A binder for this site on a DUF4435 domain-containing protein from Bacteroidales had to cover an exposed tryptophan amid charged and polar groups. Burying an aromatic ring is generally favorable, but stripping water from its neighbors is costly unless they receive new partners. All the structures and binding outcomes described here were computed, not measured.

The target sequence was: MRKKDKEFQLLVEGKNDLHVIWNLAERLNLNETFDVVEKNSYNQIIASLPTMLKSTNTLKRLGVIVDADENLKGHWDAIRNILIESGYYSSIPLDLPKEGLICKPDDDEQLIFGLWIMPDNNLNGMLEDFICYMIPEPENDALLAKTDKVLEEIESEKINNYKDAHHSKARIHTWLAWQDEPGTAMGTAITKHLLSTDGELCNNFVSWLKKMFDC

The starting minibinder, 64 residues long, was: MSELERQYLAVKDYMTSSHQEWMLRYIAFDNAGGEAVGKDVFDEEDEELAALLIRRAARKKAAA

This is the structural model for those sequences.
């Protein structure tokens, strides 16, 4: 008998996304209902979608997580156009819903499609921005305040080597480097309870996962 | 057979297909003494993830 997880698949861009999803599932005791499939990039996910949407045998639900980067609208528009051109979905919203997309097909022979664009379906950014929102009590965290001060100083002096779009990567990894075990990674930080799962963004994301995958 | 591989085989039936596929890649890396196998290179976070996946599967097996 086939496991349900082959029928439910979540495509992610990379290893960090996979680590975050599996650590979040552990921390929140989510059910093992779906596979996480790492693609190499946004472009590889986009290239896969037209073919995967035609699946009528095994695949029943397909979720996608990608970063907005500097072009949330462009990333949304590209995916929206693929859904339109498939012909399977007559009710696709103009704007990406803040609670995440769940598109039901017109015919139940086709798969249910879901989308979350990191961090929050609204702002430009990436996975690391989502993780930064999980820092507990940020207004009372002296190390976060120090992180922000140091990053502002090195960026204004132009001595940082990372590009501006990667500010959140620098931010979260600096903050993590100053915790009790330097070098703790973002996924492990979830299961070690360095990060909070109680915030509105994390709750909205988990609600989207549960609706998509019955997890 | 390594201890990691033994642990995996004891619980693999309580893992998703993607967990199993990932674990096999990590076990191949570990069996090679931490040298790259194909394009697969893993780090300490991946070691922690492998332990996590085994613990989750073991809990599901014990509850079965």
């Amino acid at each position: 008998m086939r496991k349900k997880d082959k029928e439910f698949q979540l495509l992610v861009e990379g290893k960090n996304d996979l680590h975050v999803i599996w650590n979040l599932a552990e921390r929140l005791n989510l059910n093992e209902t779906f596979d996480v499939v790492e693609k190499n990039s946004y472009n590889q996910i986009i290239a896969s979608l037209p073919t995967m949407l035609k699946s009528t045998n095994t695949l029943k639900r397909l979720g996608v997580i990608v970063d907005a980067d500097e072009n949330l609208k462009g990333h949304w528009d590209a995916i929206r156009n693929i859904l339109i051109e498939s012909g399977y979905y007559s009710s696709i919203p103009l704007d990406l819903p803040k609670e995440g997309l769940i598109c039901k097909p017109d015919d139940d022979e086709q798969l249910i499609f879901g989308l979350w664009i990191m961090p929050d379906n609204n702002l430009n950014g990436m996975l690391e921005d989502f993780i930064c929102y999980m820092i507990p009590e940020p207004e009372n965290d002296a190390l976060l305040a120090k992180t922000d001060k140091v990053l502002e100083e090195i960026e204004s002096e132009k001595i940082n080597n990372y590009k501006d779009a990667h500010h959140s990567k620098a931010r979260i990894h600096t903050w993590l480097a100053w915790q009790d075990e330097p070098g703790t990674a973002m996924g492990t930080a979830i299961t070690k309870h360095l990060l909070s799962t109680d915030g509105e963004l994390c709750n909205n994301f988990v609600s989207w996962l549960k609706k998509m995958f019955d997890c | 057979m390594s201890e990691l591989e033994r642990q995996y085989l004891a619980v693999k039936d309580y893992m998703t297909s993607s967990h199993q596929e990932w674990m096999l890649r990590y076990i191949a890396f570990d069996n090679a003494g931490g040298e790259a196998v194909g394009k697969d290179v893993f780090d300490e976070e991946d070691e922690e993830l492998a332990a996590l996946l085994i613990r989750r599967a073991a809990r599901k097996k014990a509850a079965a």

The binder met the target mainly through helices 2 and 3. Each design below added replacements to the parent, meaning the best binder up to that point, and was compared with it. Both chains had an H19 and a W22, so the chain is specified; replacements always refer to the binder.

## Design 1

Under W22I/E45K/R56N, predicted affinity for the target went down sharply, and no reliable complex emerged. In the parent, binder W22 had rested against target L18 and W22, binder E45 had hydrogen-bonded to target H19, and binder R56 had formed salt bridges with target E26 and E32. Losing the ring, reversing a charge or removing the bridges could each have been responsible.

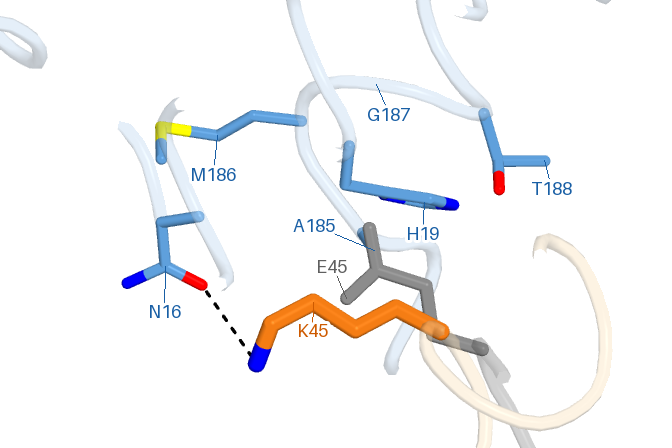
E45K, with the old side chain gray, the new one orange, and target residues including H19, A185 and T188 blue. The close-ups each come from a single predicted structure, whose polar contacts are dashed; only those that persist from model to model count as bonds in the text.

## Design 2

The binder was modified through H19Q/A28P/F29W, and its predicted affinity held steady. In helix 2, Q19 still lay against target W22, exchanging histidine's hydrogen bond to that residue for one to target E32. Glutamine offers similar reach and polarity, which may explain the tolerance. Binder positions 28 and 29 had no lasting target contact before or after. The parent was retained.

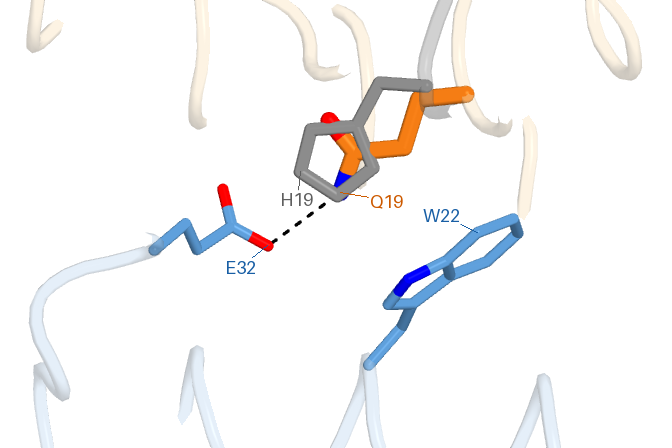
H19Q beside target W22 and E32.

## Design 3

Swapped into the parent, T16K/Q20S/L49F severely impaired predicted binding. Binder T16, in a loop, had touched target D5 and E32, while L49 in helix 3 had fitted against target H19 and W22; binder Q20 had no regular partner. Phenylalanine may have crowded the target's rings, but the variant could not be placed reliably enough to tell.

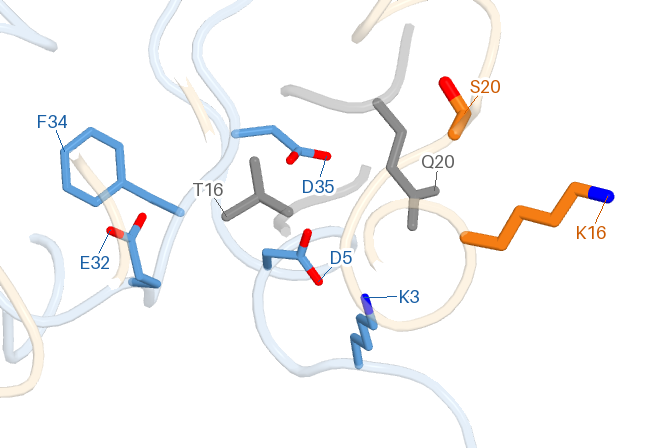
T16K and Q20S laid onto the parent's pose, near target D5, E32 and D35.

## Design 4

When T16D/W22Q/R56N was introduced, binding was predicted to weaken greatly, and the binder's position became uncertain. Aspartate put a negative charge where threonine had met target D5 and E32, and glutamine removed an aromatic contact. Short, neutral asparagine was also unlikely to replace arginine's salt bridges or its hydrogen bonds to the backbone of target A25 and L30.

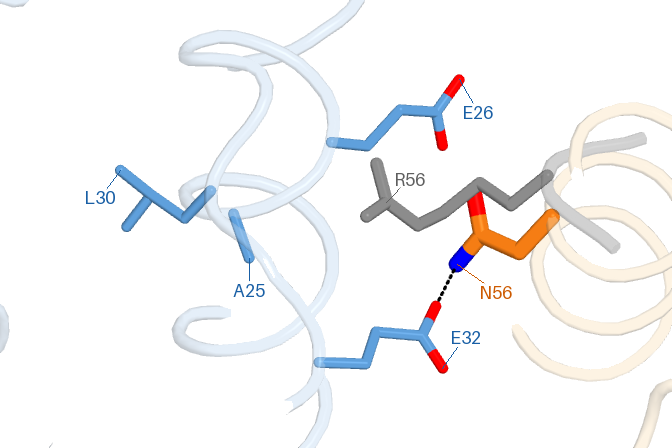
R56N with target A25, E26, L30 and E32.

## Design 5

Under D43E/R56W/R59K, computed affinity dropped steeply, leaving no dependable binding geometry. D43E and R59K preserved the charges that had paired with target K15 and E26, respectively. R56W instead put a bulky neutral ring at a position serving two target glutamates. That made it the likeliest culprit, although it was not tested alone.

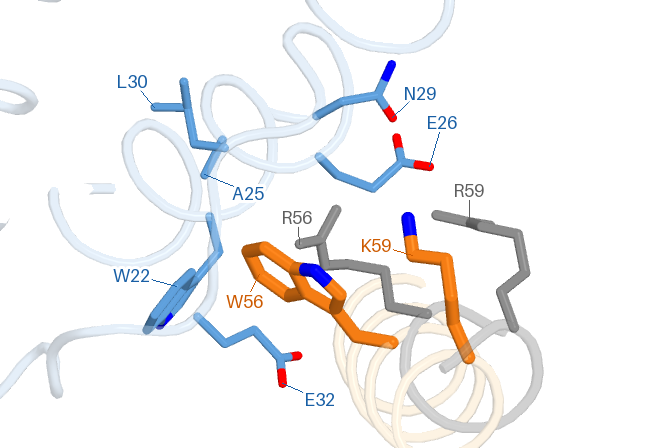
R56W and R59K with target residues including E26, L30 and E32.

## Design 6

Helix 3 was modified through E48R/L49A/R59Q, and predicted affinity fell far below the parent's. Binder R48 traded a hydrogen bond to target T188 for bonds to target N23 and T191. However, the small A49 touched target W22 without reaching target H19, and binder Q59 lost the salt bridge to target E26. Backbone hydrogen bonds from binder S17 and S18 to target D35 also disappeared. The new polar contacts apparently could not repay these losses.

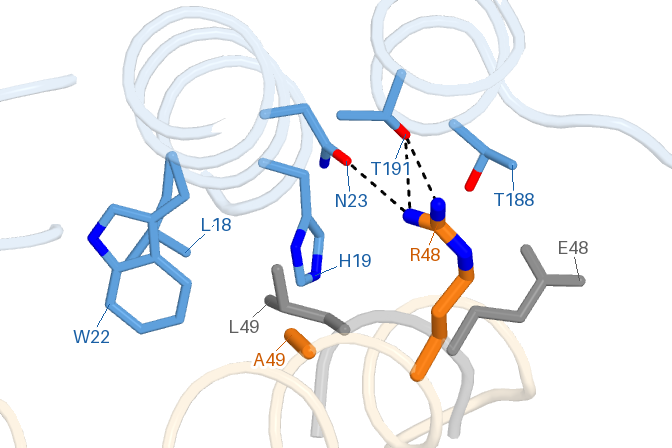
L49A and E48R with target H19, W22, N23, T188 and T191.

## Design 7

Placed in the parent, V41A/D46S/L52Q greatly impaired modelled binding. Binder V41 had only grazed target K15, but binder D46 had formed a salt bridge with it, and binder L52 had lain against target N23 and E26. Removing a charge and a nonpolar surface together plausibly loosened helix 3, though there was no trustworthy complex to confirm this.

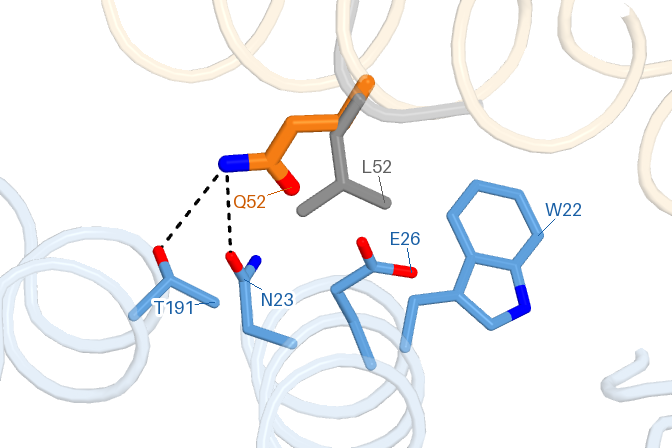
L52Q with target W22, N23, E26 and T191.

## Design 8

Once H19L/D43Y/L49Y was introduced, predicted binding weakened drastically, with no clear docking arrangement. Leucine could not reproduce binder H19's hydrogen bond to target W22, nor tyrosine binder D43's salt bridge to target K15. Like phenylalanine earlier, tyrosine at binder position 49 may also have been too large.

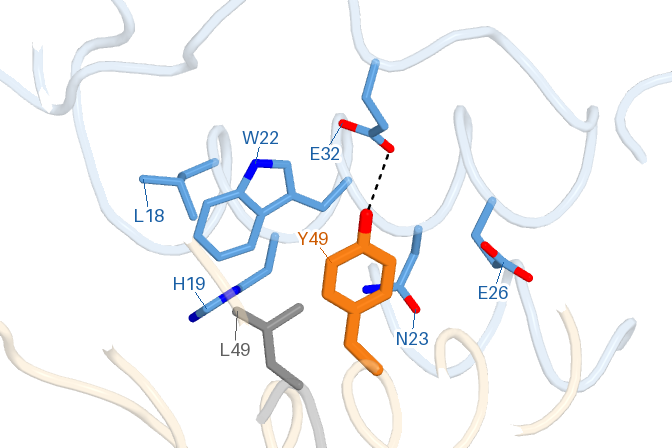
L49Y with target residues including L18, H19 and W22.

## Design 9

Under D46T/L49M/L52M, predicted affinity went up. Binder M52 kept leucine's contacts with target N23 and E26 and also reached target W22, while binder M49 remained against target H19 and W22. Binder T46 gave up aspartate's links to target K15 and H19, and a few contacts elsewhere lapsed, including binder H19's hydrogen bond.

Methionine is longer and more flexible than leucine, so extra coverage of the target tryptophan from position 52 may have outweighed those losses. All three replacements were carried forward in the new parent.

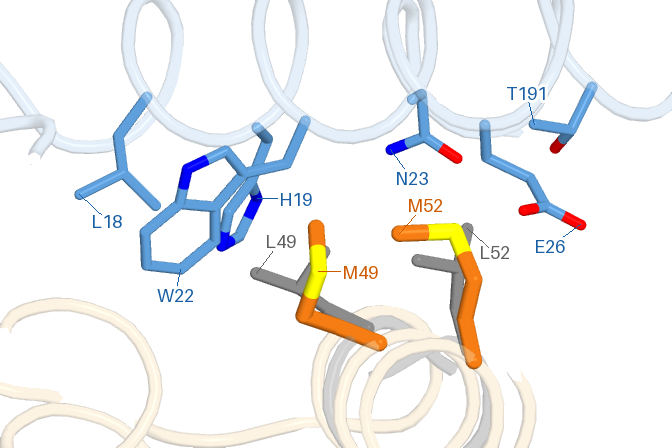
L52M and L49M with target H19, W22, N23 and E26.

## Design 10

The new parent was modified through S18K/M49T/R56Y, and its computed affinity fell sharply. Binder S18 had hydrogen-bonded to target D35 and the backbone of V36, a close approach to a strand that probably suited lysine poorly. Threonine shortened a side chain facing target W22, and tyrosine removed arginine's charge. The resulting complex was too uncertain to separate these effects.

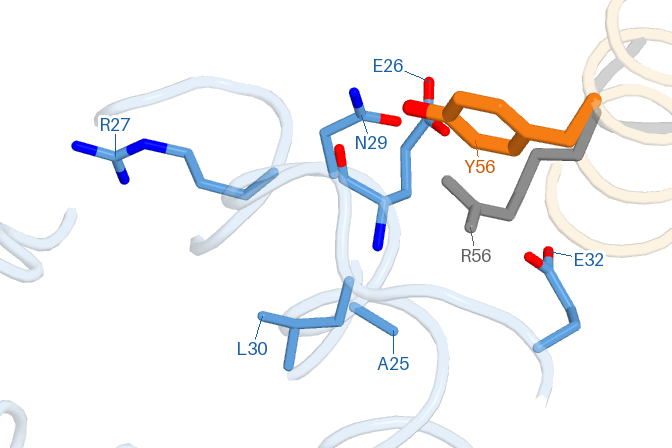
R56Y laid onto the parent's pose, near target E26, L30 and E32.

## Design 11

Swapped into the parent, M15H/S17Y/R56K badly impaired predicted binding and left the interface unresolved. Binder M15 had merely brushed target D5, whereas the backbone of binder S17 had hydrogen-bonded to target D5 and D35. Tyrosine may have obstructed that approach. Lysine preserved the charge at position 56 but lacked arginine's broad guanidinium group, which can engage several partners at once.

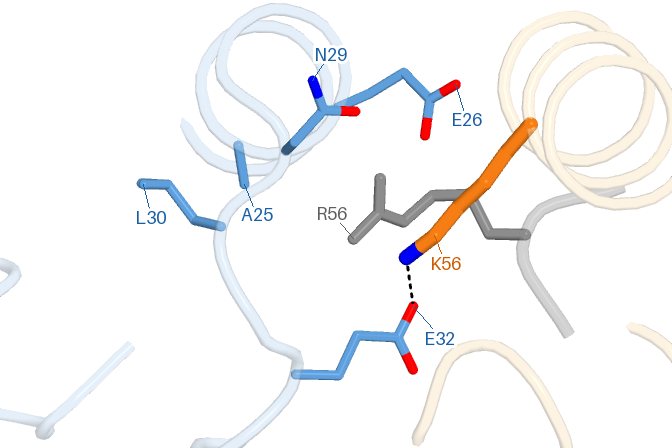
R56K with target A25, E26, N29, L30 and E32.

## Design 12

When E48R/M52R/K60R was introduced, binding was predicted to become much weaker, and no convincing orientation was found. Binder E48 and K60 had made only glancing contacts in this parent, whereas M52 had lain across target W22, N23 and E26. Putting a charge in that packing position was a plausible cause, although E48R had also appeared in an earlier large decline.

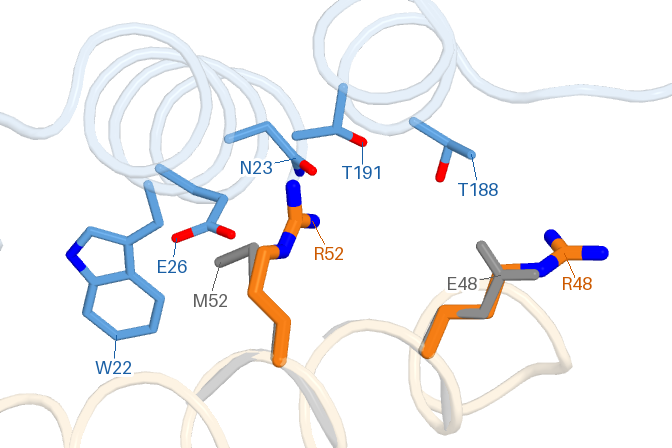
M52R and E48R laid onto the parent's pose, near target W22, N23, E26 and T188.

## Design 13

Under K39D/T46D/M49L, modelled affinity went up. Two replacements restored starting residues: binder D46 regained the salt bridge to target K15 and the hydrogen bond to target H19, and binder L49 covered target H19 and W22 as methionine had. Binder K60 also settled back against target E32. Loop position 39 had no persistent target contact with either side chain, so contacts did not explain any contribution from it.

The gain plausibly came from recovering aspartate's polar links while keeping M52. This design became the parent.

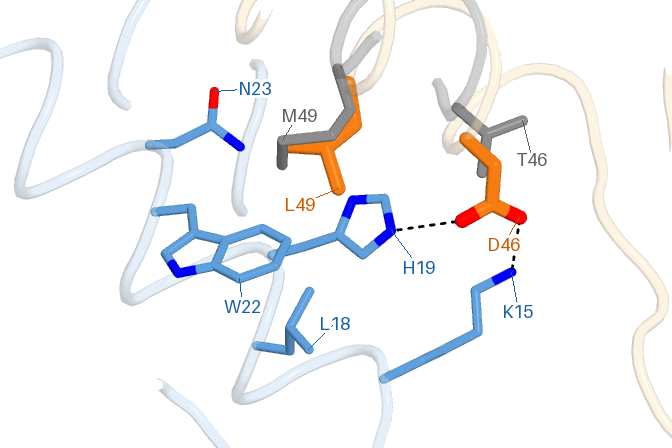
M49L and T46D with target K15, H19 and W22.

## Design 14

The binder was altered through H19Y/D46E/M52N, and its predicted affinity fell steeply. Tyrosine added bulk beside target W22, glutamate lengthened the acid paired with target K15, and asparagine replaced methionine's long nonpolar chain with a short amide. Poorer coverage of the tryptophan was one possible reason, but the new contacts could not be established.

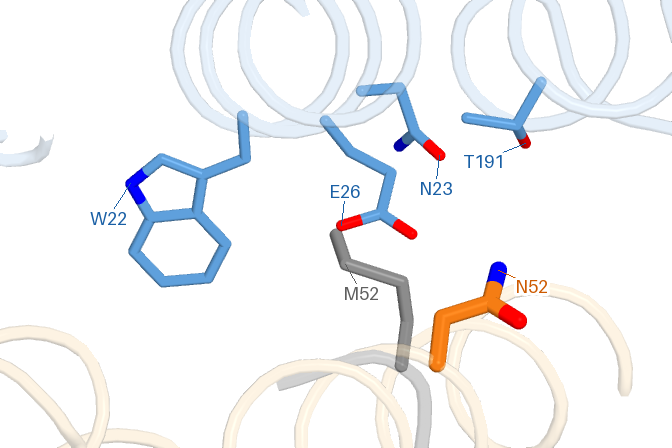
M52N with target W22, N23, E26 and T191.

## Design 15

Placed in the parent, T16R/H19L/D46Y strongly impaired computed binding, and the binder found no well-defined position. Arginine might have seemed a good match for target E32, which binder T16 had touched. Any such benefit was apparently overwhelmed, perhaps by lost polarity at binder position 19 or by a large ring replacing the acid that faced target K15 and H19.

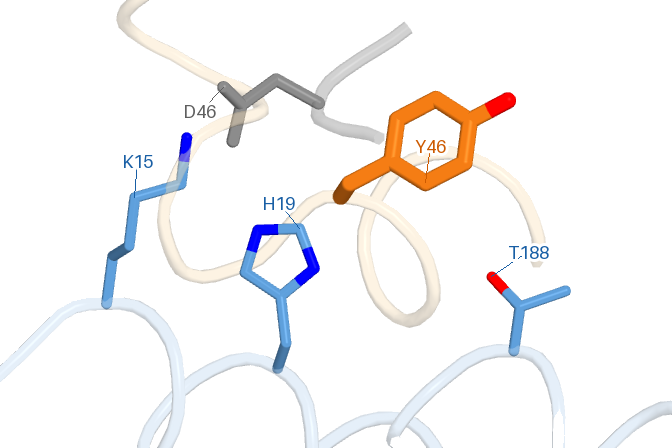
D46Y laid onto the parent's pose, near target K15, H19 and T188.

## Design 16

With K12F/H19E/D46L introduced, binding was predicted to weaken. Binder E19 still touched target W22 but brought a negative charge close to target E32, suggesting repulsion. Binder L46 lost aspartate's polar links and only skimmed target H19, and binder D43 lost its salt bridge to target K15 too. Binder F12 made no consistent contact, and new contacts from binder T16 evidently did not compensate.

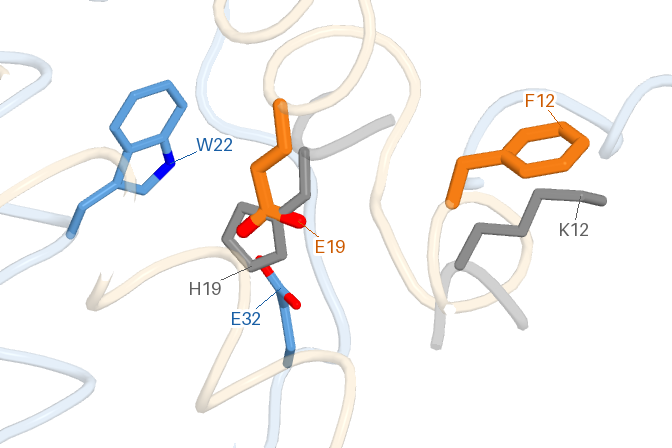
H19E and K12F, with target W22 and E32 shown.

## Design 17

Under H19Q/E35K/V41F, predicted affinity held steady. Binder Q19 again kept the contact with target W22 and hydrogen-bonded to target E32, suggesting that a neutral amide suited this spot better than the similarly shaped acid. In the binder's loop, position 35 remained without a steady partner and F41 only brushed target K15. These replacements were not carried forward.

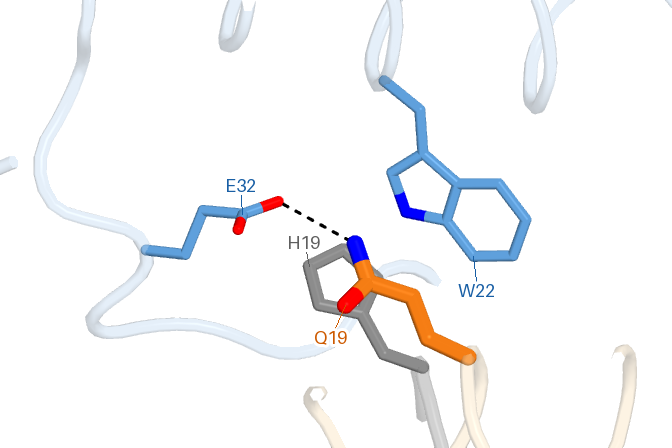
H19Q with target W22 and E32.

## Design 18

The parent was modified through S17T/H19I/R56K, and its predicted affinity fell greatly. Binder T17 preserved the backbone hydrogen bonds to target D5 and D35, and binder I19 still touched target W22. Binder K56 kept a salt bridge to target E32 but lost arginine's links to target E26 and the backbone of L30. This suggested that positive charge alone was insufficient, although the other two replacements may have shared the cost.

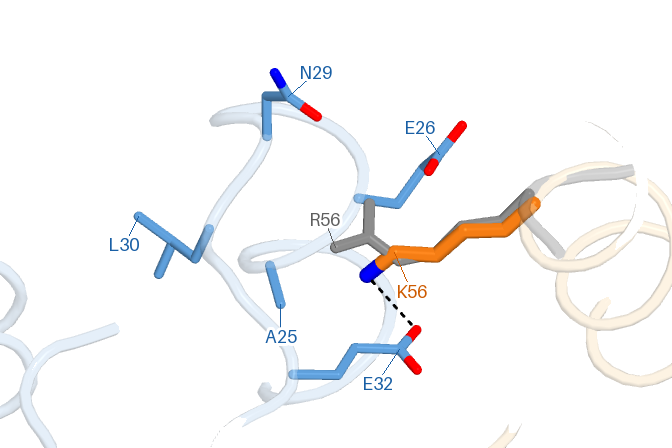
R56K beside target E26, L30 and E32.

## What the predictions favored

The best binder was design 13, with the sequence: MSELERQYLAVKDYMTSSHQEWMLRYIAFDNAGGEAVGDDVFDEEDEELAAMLIRRAARKKAAA

It differed from the start only by K39D/L52M, yet was predicted to bind far better. Of those two residues, only M52 made steady contact with the target, which made it the more likely contributor, though neither was tested alone.

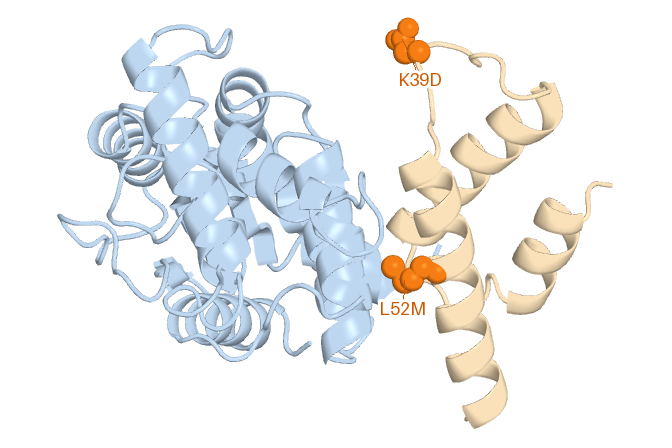
The final complex, with the target pale blue, the binder pale orange, and the K39D and L52M side chains as orange spheres.

The predictions favored nonpolar coverage of target W22 by binder W22, L49, M52 and L53. Leucine or methionine served at position 49, and flexible methionine extended the coverage from position 52. Beside this cluster, binder position 19 accommodated histidine or glutamine.

Around that center, the favored designs matched the target's polar groups. Binder R56 joined target E26, E32 and the backbone of L30, supported by binder R59 and K60. Binder D43 and D46 supplied acids for target K15, although the loss of D46 was tolerated in one combination. Small serines at binder positions 17 and 18 held the start of helix 2 against target D5, D35 and V36.

Because replacements came in groups, the cautions remained inferences. The predictions argued against replacing binder R56, even with lysine, and against aromatic or small residues at 49, polar or charged residues at 52, bulky residues at 17 and 18, and acidic or hydrophobic residues at 19.